# Mutating an antibody Fv against a Nocardia TY-Chap domain

The target is the TY-Chap N-terminal domain-containing protein from Nocardia nova, possibly just one domain of it: MDEVVALVRRTLAATTGDGDDVAVLTAGAGFVQWLGYPDAVQIEITHPALAQRKSWWRRSSPPNPLREAKIAALTDLGFTQGPVNYGREISTTELDWDQIAAIIASVLDRVLDVRDADSISIETF

The starting binder is an antibody Fv: VH: EVQLVESGGGLVQPGGSLRLSCAASGFKRKIKNIHWVRQAPGKGLEWVASINTEDGSTSYADSVKGRFTISADTSKNTAYLQMNSLRAEDTAVYYCARFIGLIAVNGVINFGMYWGQGTLVTVSS VL: DIQMTQSPSSLSASVGDRVTITCRASQSVDYNAVAWYQQKPGKAPKLLIYSASYRRSGVPSRFSGSRSGTDFTLTISSLQPEDFATYYCQQSESSSTVTFGQGTKVELK

This is the structural model for those sequences.
């Protein structure tokens, strides 16, 4: 996890400086992406296990323990469901960049099941 | 300081040609998603064309298809709009914009993060 | 192929008023592929809202975006003098193509 935190921290530094840049960290079927600002970051997460399968004959899906566990992890980390993805905006008046990196690394661990930094594919724009 | 600067606008007769340039500076990344958006005097915004500089793919509005060509020179961090067979209805301020794409479950959310100040094209006899 | 119908085309309001602008997509969308822009005369558009509800950094909290079905709404909770401008919605769900609404001009009453 220290290697994942370090990777996230470097990626934040590269995408929150002078420009409004995007980072997308893909692991398996899920991703964490963010839009970076000098003093804030808007983070979004998605994973297929977070999807609620709906059918034409049901108003709500039956309980899914894997989905519920990932939602609980996101809630514990301060994320809320937006209209599409789970997200959180964090300002550097609230947390410093090292703390923000630790939160993103915890999402990668608990939601995307990342065990090692080499499993993360990074794109920045 | 990030900037997009359009140039090449002017007065041209119907049936004429004009080439617009969009020079990008101050970005840490080479330009990737550049769009042209135009605005006729007193009218709303109309999307014109886009280019993805990584794979060279392009898209055009029906109103300009076959007459306009978008291109880019990533070594100069510059996009171009070649406008041929110009018509009076092409009279507009032409903006270039750097669009940011965020990944969603079923697609990409594109929005214009950075805009130039525009260049005026007047097509009149 | 999604059409964006923006309403109203113009409105007059006083400082302090709550202002609501709506864009309707011609068909259901699977995700919030709507952005909102502010444009003042002689200036380029400025991004306010992306993904239907996220404010760009630096945009005042009086601006908010929401979605209900195919209806996307921009709300200004207490209009300020600097908010008199034209507002555009924009959609791009499934391709590199982009569609703007026709705009809403917000004028001082």
């Amino acid at each position: 996890m220290d290697e994942v935190v370090a990777l996230v921290r470097r990626t934040l530094a590269a995408t929150t400086g002078d420009g409004d840049d995007v980072a997308v960290l893909t692991a398996g079927a899920g991703f964490v992406q963010w839009l970076g600002y000098p003093d804030a970051v808007q983070i979004e997460i998605t994973h297929p296990a977070l999807a609620q399968r709906k059918s034409w004959w049901r108003r709500s899906s039956p309980p899914n323990p894997l989905r519920e566990a990932k939602i609980a992890a996101l809630t514990d980390l301060g994320f809320t469901q937006g209209p599409v993805n789970y997200g959180r905006e964090i300002s550097t008046t609230e947390l410093d960049w090292d703390q923000i990196a630790a939160i993103i690394a915890s999402v990668l661990d608990r939601v995307l099941d990342v065990r090692d930094a080499d499993s993360i594919s990074i794109e920045t724009f | 300081e990030v900037q997009l600067v359009e140039s090449g606008g002017g007065l041209v007769q119907p049936g004429g040609s004009l080439r617009l340039s969009c020079a990008a500076s101050g970005f840490k990344r080479k330009i990737k998603n550049i769009h042209w958006v135009r605005q006729a005097p007193g009218k709303g915004l109309e999307w014109v064309a886009s280019i993805n500089t990584e794979d060279g793919s392009t898209s055009y509005a029906d109103s300009v298809k076959g007459r306009f060509t978008i291109s880019a020179d990533t070594s100069k961090n510059t996009a171009y709009l070649q406008m041929n067979s110009l018509r009076a209805e092409d009279t507009a301020v032409y903006y270039c914009a750097r669009f940011i794409g965020l990944i969603a479950v079923n697609g990409v959310i594109n929005f214009g993060m950075y805009w130039g100040q525009g260049t005026l094209v007047t097509v009149s006899s | 192929d999604i059409q964006m119908t923006q309403s109203p085309s113009s409105l007059s309001a006083s400082v302090g008023d709550r202002v609501t602008i709506t864009c309707r997509a011609s068909q259901s969308v699977d995700y919030n592929a709507v952005a909102w822009y502010q444009q003042k005369p002689g200036k380029a558009p400025k991004l306010l809202i992306y993904s239907a509800s996220y404010r760009r950094s630096g945009v005042p909290s009086r601006f908010s975006g929401s979605r209900s079905g195919t209806d996307f709404t921009l709300t200004i909770s207490s209009l300020q003098p600097e908010d008199f401008a034209t507002y555009y919605c924009q959609q791009s769900e499934s391709s590199s193509t982009v569609t703007f609404g026709q705009g809403t001009k917000v004028e001082l009453k």

Numbering runs sequentially along each chain, not by an antibody scheme. Binder residues are marked heavy or light, and all others belong to the target. The structures and binding effects described here are plausible, but all are computed and none is measured.

The site is a set of strands presenting hydrophobic V22, V24, F31, L35 and Y37 alongside polar Q33, Q42 and E44. Around them lie an acidic loop from D18 to D21, the loop bearing V84, and the C-terminal strand ending at F125. At the start, CDR-H3 lies across the strands, CDR-H1 reaches D18 and the terminus, and the light chain meets L35, Y37, Q42, E44 and V84. Each mutant is compared with the parent sequence, meaning the best design up to that point.

## 1. Heavy L102F

With heavy L102F, the modelled interaction gets weaker. This CDR-H3 leucine rests against target V22 and Q33, while the phenylalanine mutant cannot be placed reliably. Both residues are hydrophobic, so the difficulty may be shape, with a broad, rigid ring fitting poorly where a branched chain sits. Leucine stays.

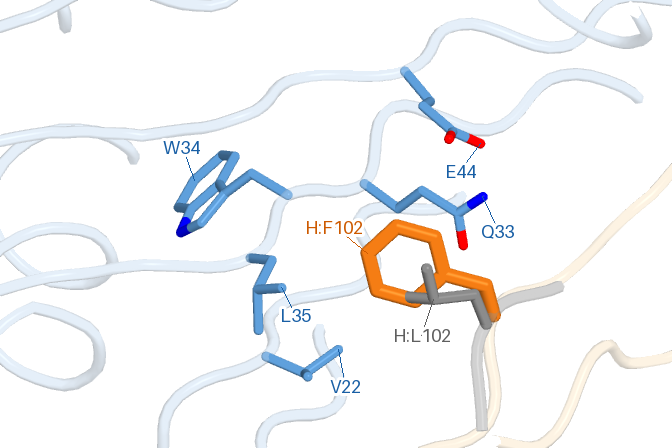
Heavy L102F, with the old side chain in gray, the new one in orange, and target V22, Q33, W34, L35 and E44 in blue. Throughout, dashed lines are the polar contacts of just the one model drawn; the description keeps to bonds found in a majority of the models.

## 2. Heavy K28N

The heavy K28N mutant is far less likely to bind, by the model. The CDR-H1 lysine lies against target D18, and with asparagine no convincing complex emerges. Although the lysine makes no salt bridge, a long, positive side chain probably suits this acidic loop better than a short amide, and it is retained.

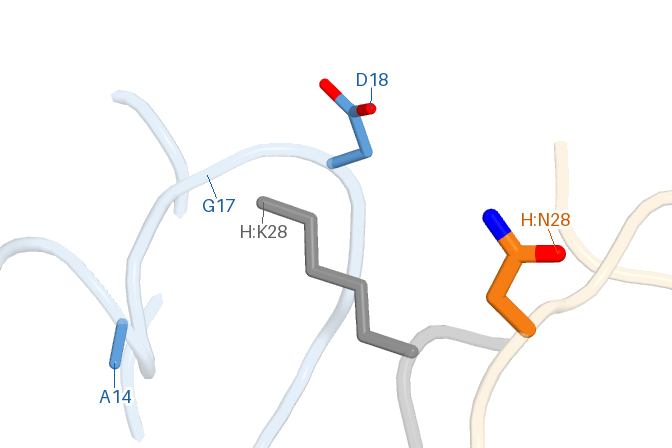
Heavy K28N laid onto the parent's pose, with target A14, G17 and D18.

## 3. Heavy F111W

Heavy F111W makes the modelled interaction much weaker and is dropped. The CDR-H3 phenylalanine only grazes target L35, yet tryptophan leaves the docking uncertain. So slight a contact does not explain the loss. Perhaps the ring helps organize the loop, in a space that cannot take an indole.

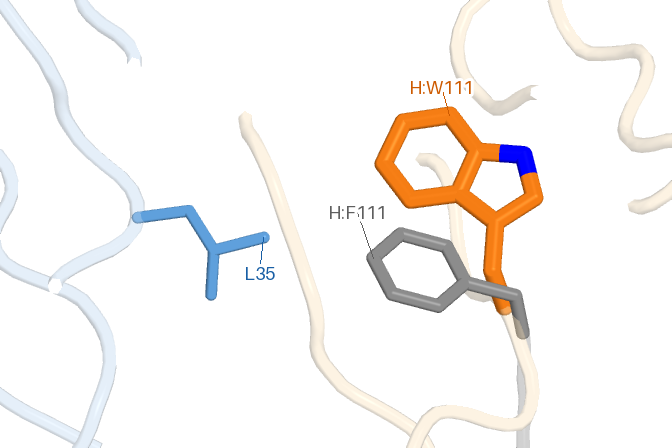
Heavy F111W beside target L35.

## 4. Heavy G101A

After heavy G101A, the modelled interaction is essentially unchanged. Glycine at this CDR-H3 position brushes target V22, and alanine brushes F125 instead. The loop seems to accept a methyl group without burying it usefully, so the parent sequence keeps glycine.

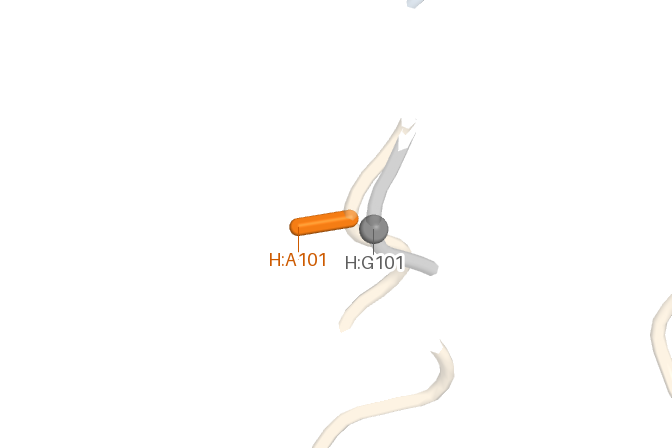
Heavy G101A, with no target residue near enough to draw.

## 5. Heavy F111E

By the model, heavy F111E leaves the Fv much less likely to bind. The glancing contact with target L35 gives way to a complex with no dependable arrangement. A larger aromatic and an acid are now both costly here, which suggests that the position needs a hydrophobic group of about phenylalanine's size. Phenylalanine remains.

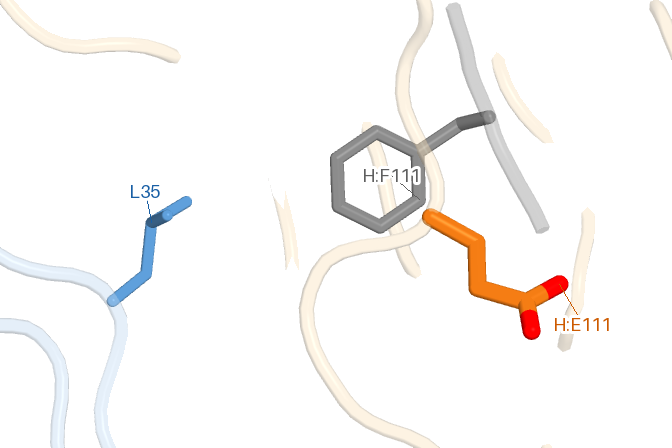
Heavy F111E superimposed on the parent's pose, next to target L35.

## 6. Heavy M113R

Heavy M113R gives a weaker modelled interaction and is not kept. The CDR-H3 methionine contacts target D20 and L35, whereas arginine lies against Y37 and forms no salt bridge with D20. Heavy F111 closes onto L35, but heavy Y114 loses its packing against D20, as does light Y54 against Q42. An uncharged side chain appears to suit the L35 patch better, even with an acid nearby.

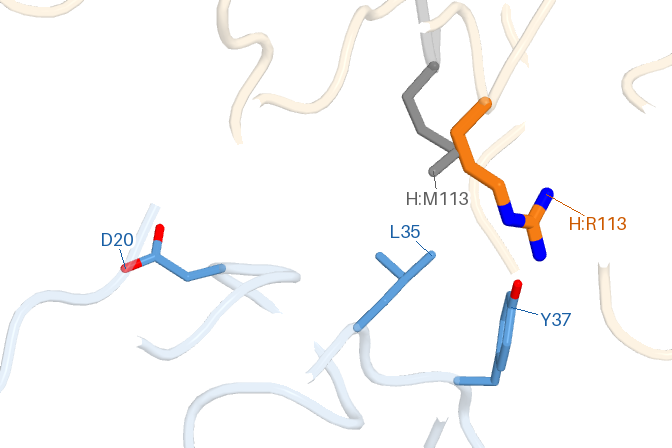
Heavy M113R among target D20, L35 and Y37.

## 7. Heavy R29T

For heavy R29T, the modelled interaction weakens sharply. The CDR-H1 arginine hydrogen-bonds to target T124 and leans on F125, while the mutant has no well-defined binding mode. Threonine may lack the reach for these contacts, or its β-branch may disturb the loop; this mutant cannot separate the two. Arginine stays.

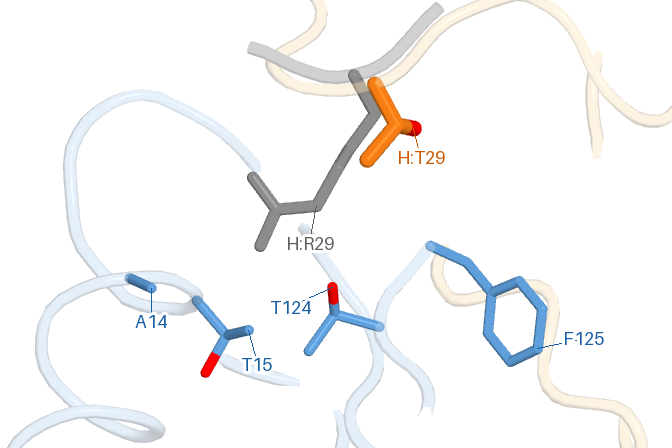
Heavy R29T laid onto the parent's pose, with target A14, T15, T124 and F125.

## 8. Light N32L

The light N32L mutant is far less likely to bind, by the model, and is set aside. This CDR-L1 asparagine has no persistent target contact, yet with leucine the Fv's placement becomes unreliable. The contacts offer no explanation, though a small polar residue might support the local loop conformation.

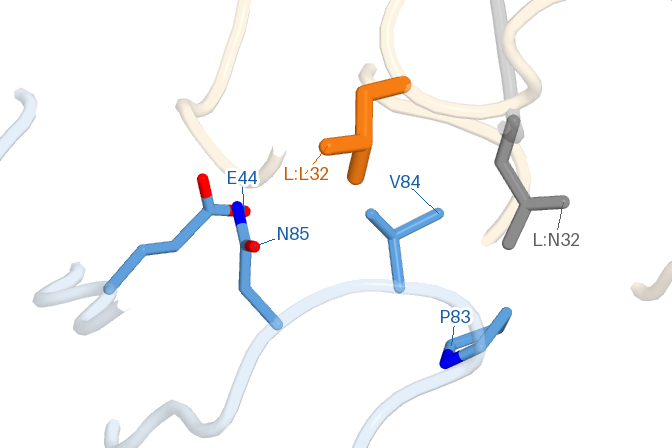
Light N32L overlaid on the parent's pose, with target E44, P83, V84 and N85.

## 9. Light Y50S

Light Y50S greatly weakens the modelled interaction. This framework tyrosine, just before CDR-L2, covers target L35, and the serine mutant yields no trustworthy complex. Serine keeps a hydroxyl but lacks the ring, so hydrophobic bulk is probably what counts. Tyrosine is retained.

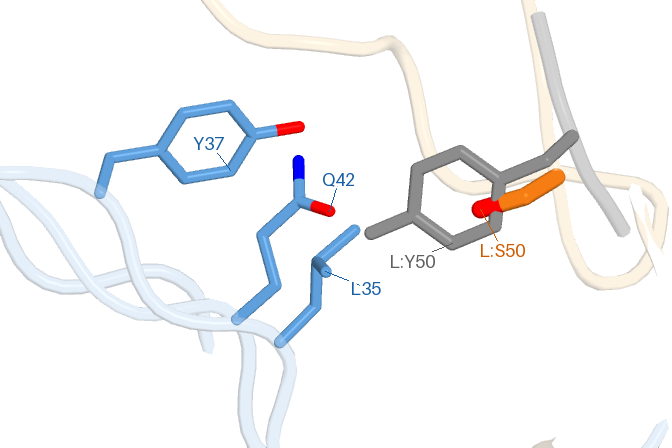
Light Y50S with target L35, Y37 and Q42.

## 10. Heavy I103P

With heavy I103P, binding becomes much less likely, by the model, and the parent sequence stands. The CDR-H3 isoleucine sits on target V24 and F31 while its backbone hydrogen-bonds to Q33. The proline mutant finds no clear seat. Proline has no amide hydrogen and restricts the backbone, so it could upset both the bond and the packing.

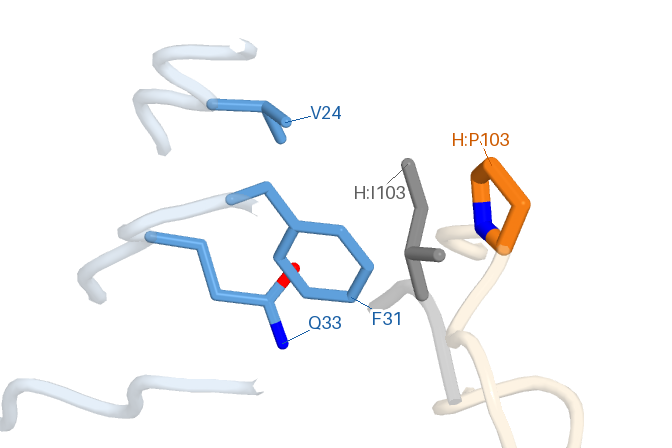
Heavy I103P with target V24, F31 and Q33.

## 11. Heavy I103R

With heavy I103R, the modelled interaction gets stronger. Arginine preserves the packing against target V24 and F31 and the backbone bond to Q33, and adds a salt bridge to E123. Its aliphatic stem apparently stands in for isoleucine while its charged tip reaches the acid.

The Fv also shifts. Heavy K32 pairs with target D20, heavy I100 moves from V22 to D21, heavy F111 settles on L35, and heavy Y114 stops packing against D20. Some of the gain may come from this rearrangement. The mutant becomes the parent sequence.

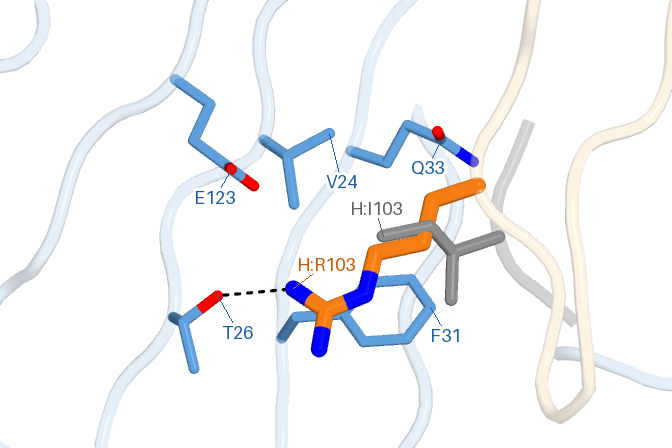
Heavy I103R with target V24, T26, F31, Q33 and E123.

## 12. Light A52L

Adding light A52L makes the Fv more likely to bind, by the model. The CDR-L2 alanine has no lasting contact, whereas leucine reaches target P83, whose nonpolar ring is a natural partner for it.

Elsewhere, heavy R29 gains packing against D20, heavy K32 trades its D20 salt bridge for contact with F125, heavy I100 returns from D21 to V22, and heavy M113 loses a contact with Y37. Burial of P83 is the simplest reading of the gain, though these adjustments may contribute. The parent sequence now carries heavy I103R/light A52L.

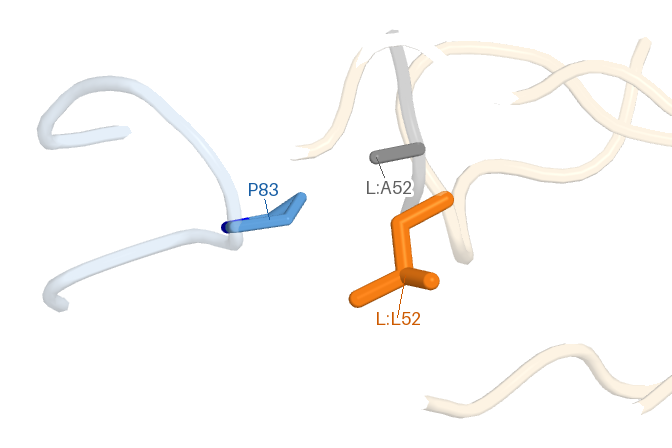
Light A52L beside target P83.

## 13. Light Y31D

Light Y31D weakens the modelled interaction and is discarded. This CDR-L1 tyrosine meets target V84 in the starting complex but has no consistent contact in the current parent, and aspartate only skims V84. That hardly accounts for the result. One possibility is that added negative charge is unwelcome near an acidic target.

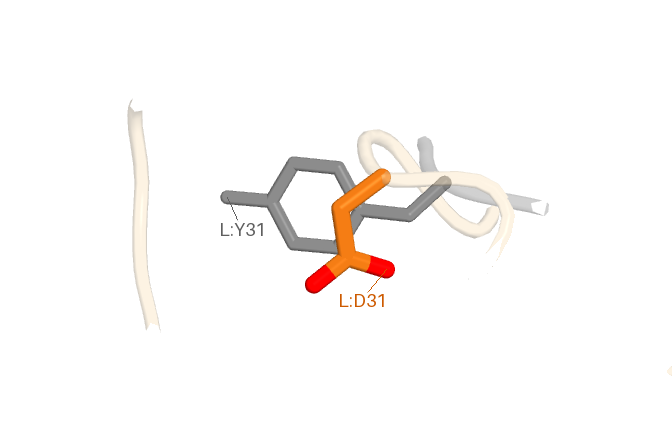
Light Y31D, with no target residue close enough to show.

## 14. Light N32G

The light N32G mutant is less likely to bind, by the model. In the current parent, the asparagine rests on target P83 and hydrogen-bonds to its backbone, and glycine does neither. Those losses probably matter, but leucine is costly even in the starting design, where these contacts are absent, so asparagine may also shape CDR-L1. It stays.

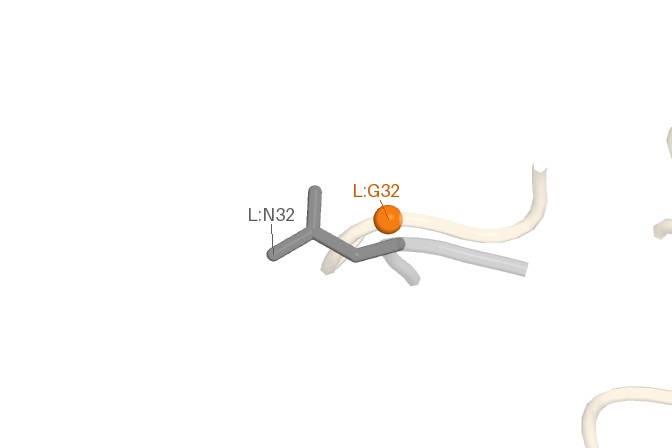
Light N32G, with the parent laid onto the mutant's pose and no target residue within drawing range.

## 15. Heavy R103I

On reverting with heavy R103I, the modelled interaction gets weaker. Isoleucine keeps the contact with target F31 and the backbone bonds to Q33 and N85. It gives up arginine's packing against V24, hydrogen bond to T26 and salt bridge to E123. Arginine's advantage therefore persists alongside light L52, probably through its length and polar tip, and it is kept.

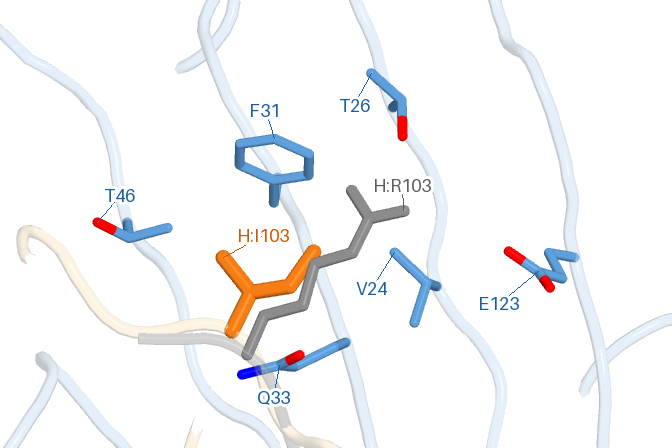
Heavy R103I with target V24, T26, F31, Q33, T46 and E123.

## 16. Heavy R29G

Heavy R29G leaves the Fv about as likely to bind as before, by the model. Arginine's packing and salt bridge with target D20 disappear, along with its hydrogen bond to T124, but the glycine backbone bonds to D20. Other residues seem to compensate: heavy K32 bonds to the T124 backbone, heavy R98 forms a salt bridge with D20, and the light S57 backbone bonds to Y37.

Short reach alone is thus a doubtful explanation for the threonine result. Branching may be the problem, although the two mutants have different parents. The parent sequence keeps arginine.

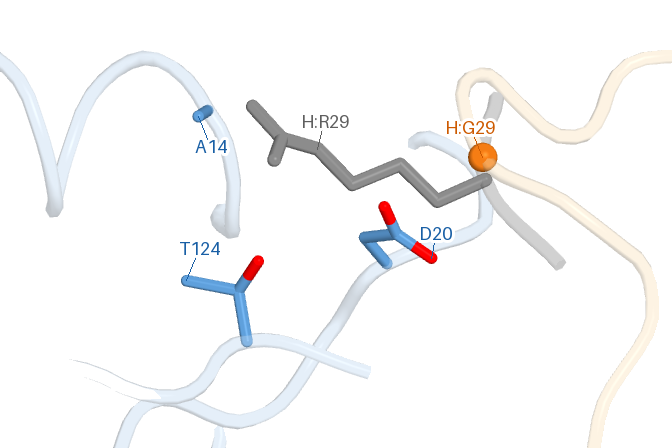
Heavy R29G with target A14, D20 and T124.

## 17. Heavy Y114L

Heavy Y114L produces a much weaker modelled interaction and is not carried forward. The tyrosine at the end of CDR-H3 lies against target D21 and hydrogen-bonds to it, while the leucine mutant cannot be docked with confidence. Leucine offers neither the hydroxyl nor the flat ring, and either loss could matter.

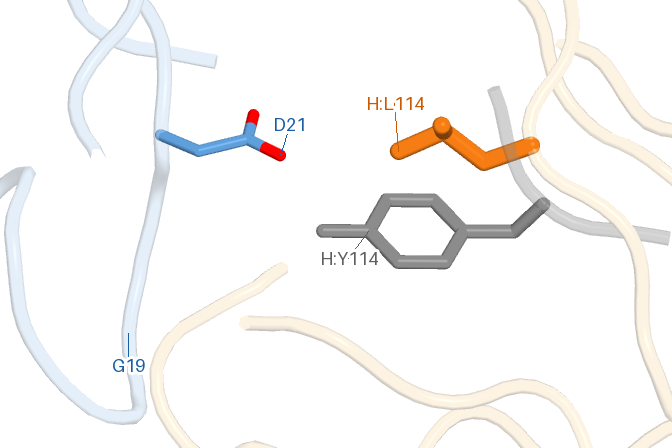
Heavy Y114L with target G19 and D21.

## The resulting design

The best design overall is heavy I103R/light A52L: VH: EVQLVESGGGLVQPGGSLRLSCAASGFKRKIKNIHWVRQAPGKGLEWVASINTEDGSTSYADSVKGRFTISADTSKNTAYLQMNSLRAEDTAVYYCARFIGLRAVNGVINFGMYWGQGTLVTVSS VL: DIQMTQSPSSLSASVGDRVTITCRASQSVDYNAVAWYQQKPGKAPKLLIYSLSYRRSGVPSRFSGSRSGTDFTLTISSLQPEDFATYYCQQSESSSTVTFGQGTKVELK

By the model, it is far more likely to bind than the starting Fv, although confidence in its predicted interface is only moderate.

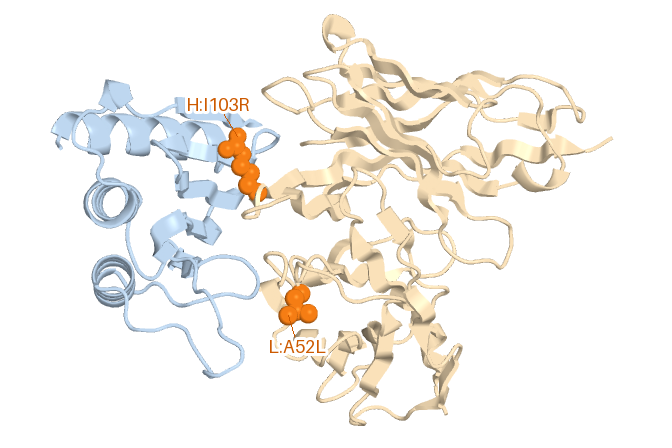
The whole final complex, with the target in pale blue, the binder in pale orange, and the side chains of heavy R103 and light L52 as orange spheres.

## What this target wants

The predictions favor hydrophobic cover over the strands, with polar partners for the surrounding acids. Heavy R103 supplies both, laying its stem on target V24 and F31 and reaching T26 and E123 while its backbone bonds to Q33 and N85. Nearby, the preferred residues are aliphatic heavy L102 on V22 and Q33, with uncharged heavy M113 and aromatic light Y50 on L35.

At the rim, the predictions favor nonpolar light L52 and hydrogen-bonding light N32 against target P83. Along the acidic loop they favor long, positive heavy K28 and the phenol of heavy Y114. Heavy F111 and light Y31 are worth keeping despite their sparse contacts. Heavy position 101 tolerates alanine in the starting design, and heavy position 29 tolerates glycine in the final one, neither with a gain.

On the heavy chain, the predictions argue against proline at 103, larger rings at 102 or 111, glutamate at 111, arginine at 113 and threonine at 29. They also disfavor an acid at light 31, and trimming heavy K28, heavy Y114 or light Y50 to smaller side chains.